Researcher: The target is a thioesterase domain-containing protein from Eurotiales, possibly a single domain of it: MASPIAGVVLPDRPLTKFEEHVYSLAQQFATRTDGEDRWGIDSAALNLTFHSASPEPDAEIIFLMTIAPKHCNYLGNLHGGCAATLIDTLSSMILLGVSKPGFFQLGGVSRHLDVTYLRPVPAGTQVKLVSRVVNIGKRLALLRSEIVRVDTGAVCMVSDHEKANTDPEVKL

The starting design is a 67-residue minibinder: DEDEESEEILEELLELLNKDDLSVKDFARIGELLSKYAKTYGEEAKELNKRFQRKGFDFDMKWRREQ

How does it sit?

Modeller: Its second and third helices face the target. From helix 2, V24, F27 and A28 cover target L10, E20, Y23, S24, Q27 and Q28, while A38 meets target T33. From helix 3, F52, F59 and W63 lie along target Q28, S24, H21, F18 and K17. At the edges, binder K46 forms a salt bridge with target E36, and binder R64 hydrogen-bonds to the backbone of target S99. All structures and binding effects here are predictions, so experiments could differ.

Researcher: What impact does V24→L have on binding strength?

Modeller: Predicted binding strength decreases. Leucine keeps valine's contacts with target E20 and Y23 and also reaches L10 and L15. The added contacts don't explain the loss, though the longer side chain may fit less comfortably.

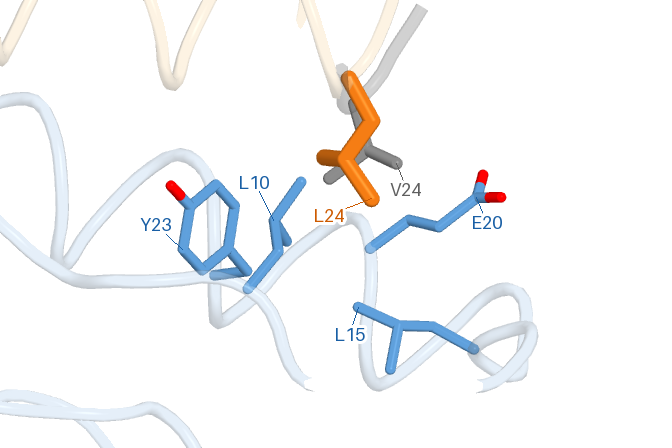
Binder V24→L with target L10, L15, E20 and Y23, showing the old side chain in gray, the new in orange and target residues in blue. The close-ups each come from a single predicted structure, whose polar contacts are dashed; the description keeps to bonds found in a majority of the models.

Researcher: Might the S35→N mutant bind more poorly?

Modeller: No, it is predicted to bind better. In helix 2, serine grazes target A6, and asparagine brushes P4 and I5 as well. Such light contacts explain little, but an amide could suit this loop's exposed backbone. This mutant becomes the parent sequence.

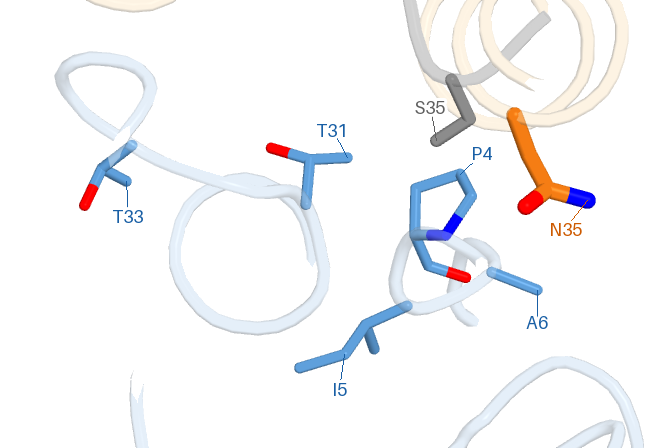
Binder S35→N with target P4, I5, A6, T31 and T33.

Researcher: How would N49→S change the interaction?

Modeller: It likely wouldn't change it. In helix 3, asparagine hydrogen-bonds to target T31 and the R32 backbone, whereas serine only skims T33. Binder K39 gains contact with target I5, so the lost bonds may be dispensable or offset. N49 stays.

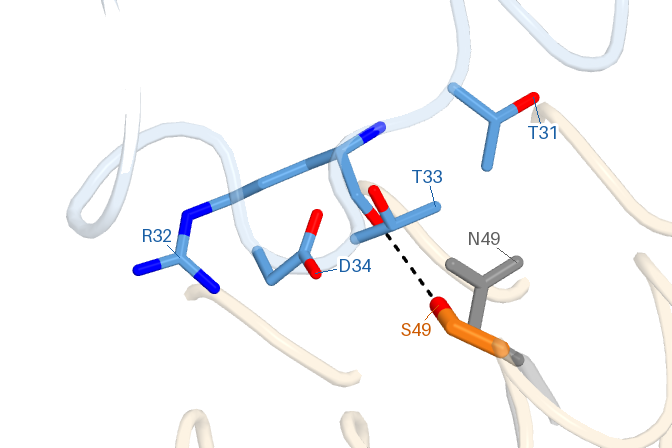
Binder N49→S with target T31, R32, T33 and D34.

Researcher: What is the effect of F27→Y?

Modeller: Predicted binding strength drops sharply. The backbone hydrogen bond to target Q27 and the packing against S24 survive, but packing against Q28 goes. The added hydroxyl probably lacks room or a partner, displacing the ring.

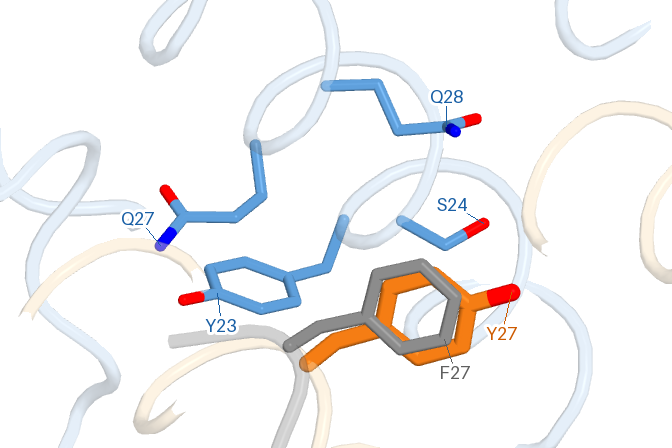
Binder F27→Y with target Y23, S24, Q27 and Q28.

Researcher: Would you expect poorer binding from A38→R?

Modeller: No, predicted binding is similar. Alanine has no lasting target contact in this comparison. Arginine lies against target T31 and hydrogen-bonds to the backbone of T31 and R32, while binder K39 picks up target I5. Ordering a flexible side chain may cost what those bonds gain. A38 stays.

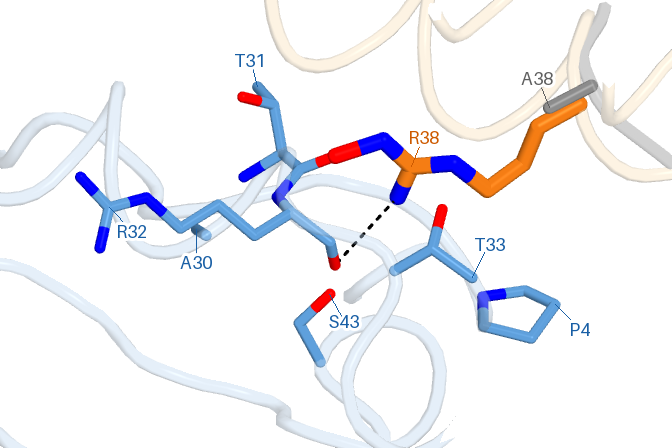
Binder A38→R with target P4, A30, T31, R32, T33 and S43.

Researcher: How would W63→E affect the interaction?

Modeller: It is predicted to weaken it greatly. Tryptophan covers target K17, F18 and H21 and hydrogen-bonds to H21. Glutamate gives that up and puts negative charge near target E20, both plausible penalties. Binder R64 also loses target Q105, although binder D60 gains contacts with target H21 and S24.

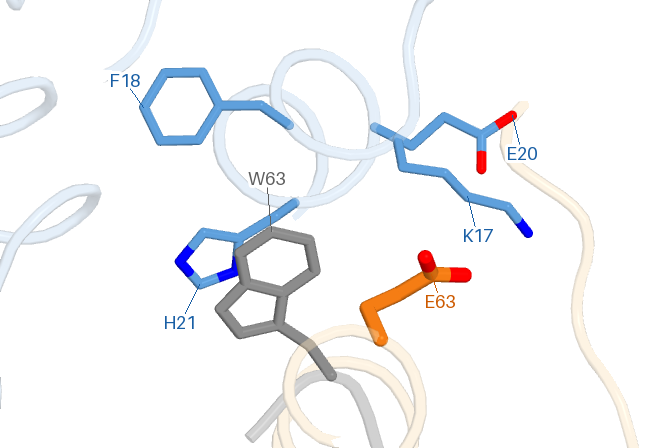
Binder W63→E with target K17, F18, E20 and H21.

Researcher: And the impact of W63→L?

Modeller: Predicted binding strength falls steeply again. Leucine touches target E20 and H21 but loses K17, F18 and the hydrogen bond. Binder E66 gains a salt bridge to target K17, while binder R64 loses target Q105. Hydrophobicity alone seems insufficient, and the patch probably wants a broad, flat ring.

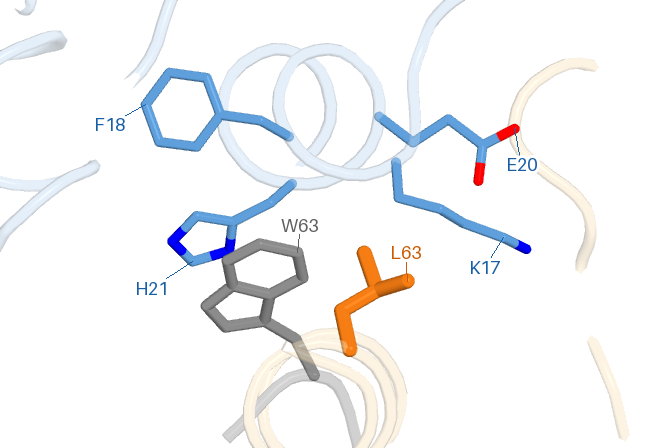
Binder W63→L with target K17, F18, E20 and H21.

Researcher: Might A28→N bind more poorly?

Modeller: Yes, far poorer binding is expected. Alanine nestles against target L10 and Y23, with its backbone hydrogen-bonded to Q27. The mutant has no reliable placement on the target, so its contacts are uncertain. Size or polarity could be responsible.

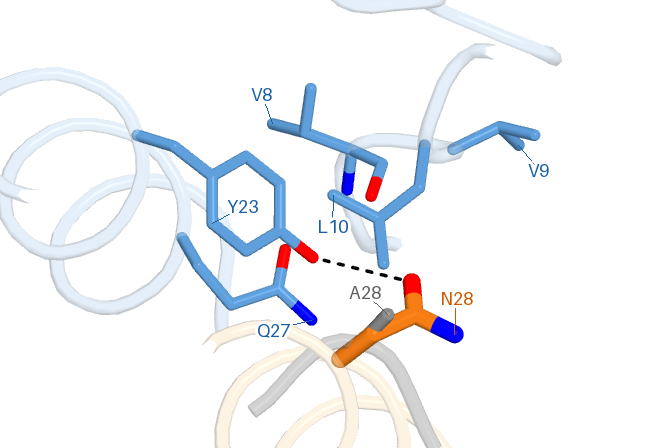
Binder A28→N with target V8, V9, L10, Y23 and Q27.

Researcher: What would A28→V do to the interaction?

Modeller: It would weaken it severely in the prediction, again leaving the binding arrangement unresolved. Valine is nonpolar, which points to bulk as the shared problem beside target L10 and Y23.

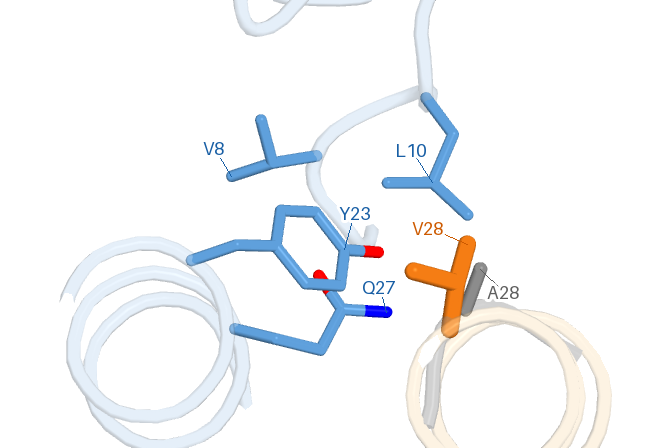
Binder A28→V, laid onto the earlier design's pose, with target V8, L10, Y23 and Q27.

Researcher: How does A28→L affect binding strength?

Modeller: Predicted strength decreases greatly, with no trustworthy docking. Leucine suits helices better than valine does, so poor helix formation is an unlikely common cause. The space seems to fit little more than alanine's methyl group.

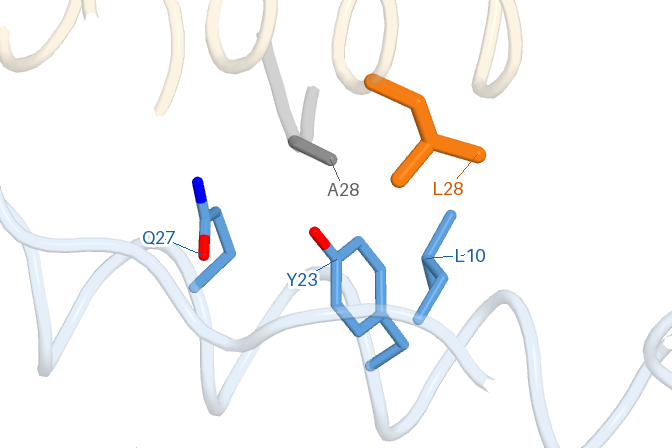
Binder A28→L with target L10, Y23 and Q27.

Researcher: Should Q53→L bind less well?

Modeller: No, binding is expected to be similar. In helix 3, glutamine lightly touches target Q28 and T31, while leucine settles against Q28. A hydrophobic group may gain little from this polar neighbour. Q53 stays.

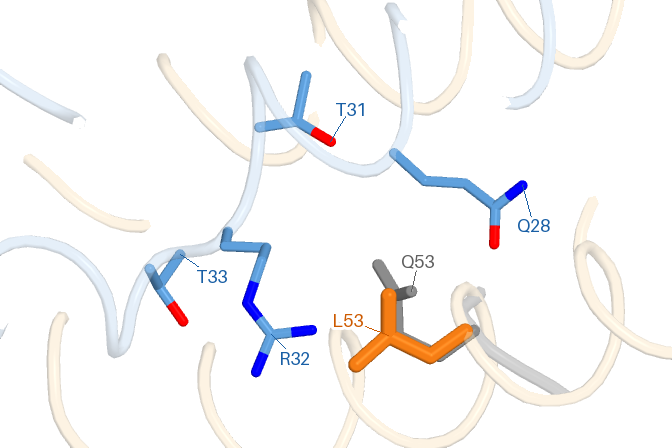
Binder Q53→L with target Q28, T31, R32 and T33.

Researcher: How would K25→R change the interaction?

Modeller: It likely wouldn't. Lysine, in helix 2, just reaches target L10. Arginine rests on it and hydrogen-bonds to the backbone of target P11 and R13, but these bonds may merely replace bonds to water. K25 stays.

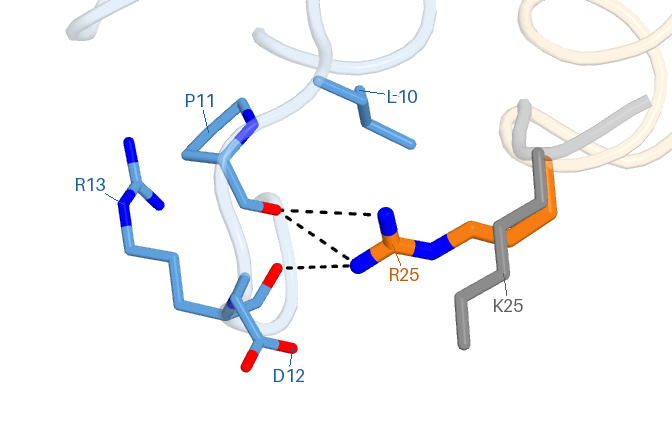
Binder K25→R with target L10, P11, D12 and R13.

Researcher: What is the impact of D60→R?

Modeller: Predicted binding strength increases. Aspartate, in helix 3, hardly reaches target H21 and L25. Arginine lies along both and hydrogen-bonds to S24 and Q28, so its long stem and polar tip probably both help. Binder F52 gains a backbone hydrogen bond to target Q28, though binder R64 loses target Q105. The parent sequence is now S35→N/D60→R.

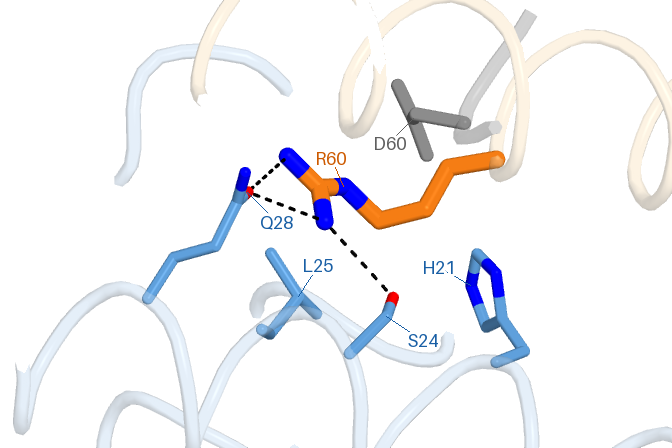
Binder D60→R with target H21, S24, L25 and Q28.

Researcher: Might W63→Y bind more poorly?

Modeller: No, the prediction is that it binds better. Tyrosine covers target K17, F18 and H21 just as tryptophan does. That supports a need for an aromatic ring, though the contacts don't show why tyrosine is preferred. This substitution joins the parent sequence.

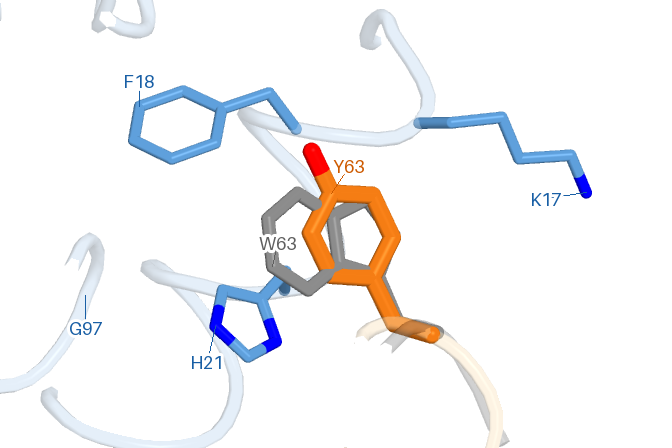
Binder W63→Y with target K17, F18, H21 and G97.

Researcher: How would A38→M alter the interaction?

Modeller: It is expected to weaken it. In this parent, alanine sits against target T33. Methionine meets R32 instead, and binder A45 also loses T33. Arginine was tolerated in an earlier parent, so size alone is a doubtful explanation. Methionine may disturb the loop without offering compensating hydrogen bonds.

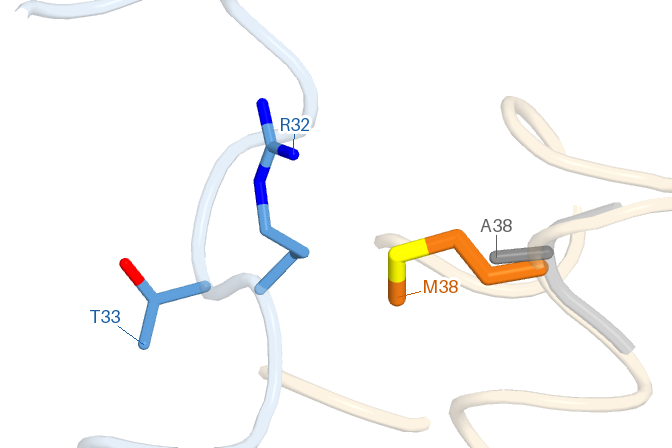
Binder A38→M with target R32 and T33.

Researcher: What effect does E8→A have?

Modeller: Predicted binding strength is essentially unaffected. The position is in helix 1, and neither side chain keeps contact with the target. E8 stays.

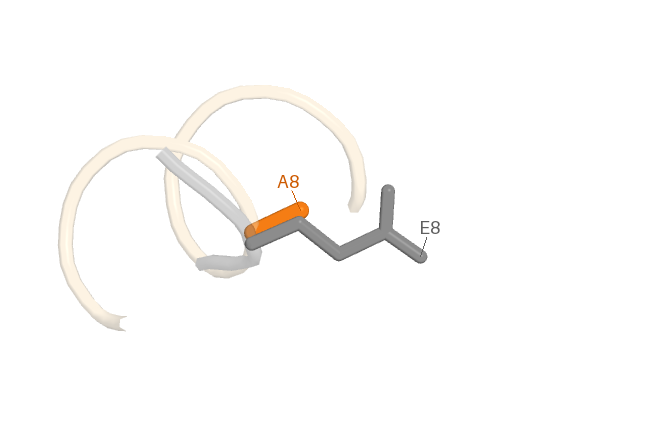
Binder E8→A, with no target residue close enough to be drawn.

Researcher: Might G56→A be expected to bind more poorly?

Modeller: Yes, much poorer binding is predicted. Glycine, in helix 3, sits just within reach of target Q28. Alanine presses against Q28, and binder Q53 gains a hydrogen bond to it. However, binder F27 loses target Q28, binder A45 loses target T33, and binder N35 loses a hydrogen bond to the target's R32 backbone. The methyl group probably acts as a wedge, shifting contacts well beyond its own site.

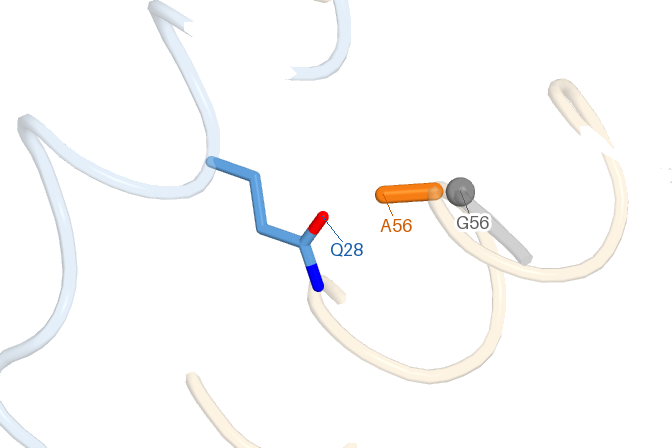
Binder G56→A with target Q28.

Researcher: Which design is best overall?

Modeller: It is S35→N/D60→R/W63→Y, with a confidently modelled interface and far better predicted binding than the start: DEDEESEEILEELLELLNKDDLSVKDFARIGELLNKYAKTYGEEAKELNKRFQRKGFDFRMKYRREQ

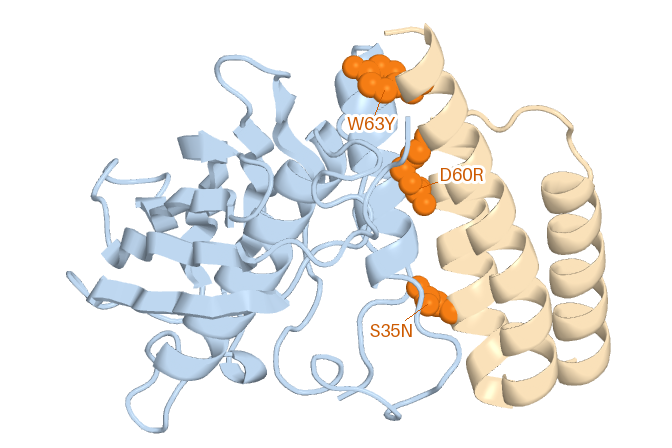
The whole final complex, with the target pale blue, the binder pale orange and side chains that differ from the start as orange spheres.

Researcher: What does this target want from a binder?

Modeller: The predictions favor a close fit along the target helix bearing K17 to Q28. On the binder, that means alanine at 28 against target L10 and Y23, glycine at 56 beside target Q28, phenylalanine at 27 and valine at 24. They also favor an aromatic at 63, preferably tyrosine, over target K17, F18 and H21, and arginine at 60 reaching target S24 and Q28. Asparagine suits 35, where in the final complex it hydrogen-bonds to the backbone of target I5 and R32. Binder F52 and F59 also line the interface but are untested.

They disfavor added bulk at binder 24, 28 or 56, a hydroxyl on the ring at 27, methionine at 38, and glutamate or leucine at 63. Extra contacts at 25, 38 or 53 bring no predicted gain, so fit appears to matter more than simply touching more of the target.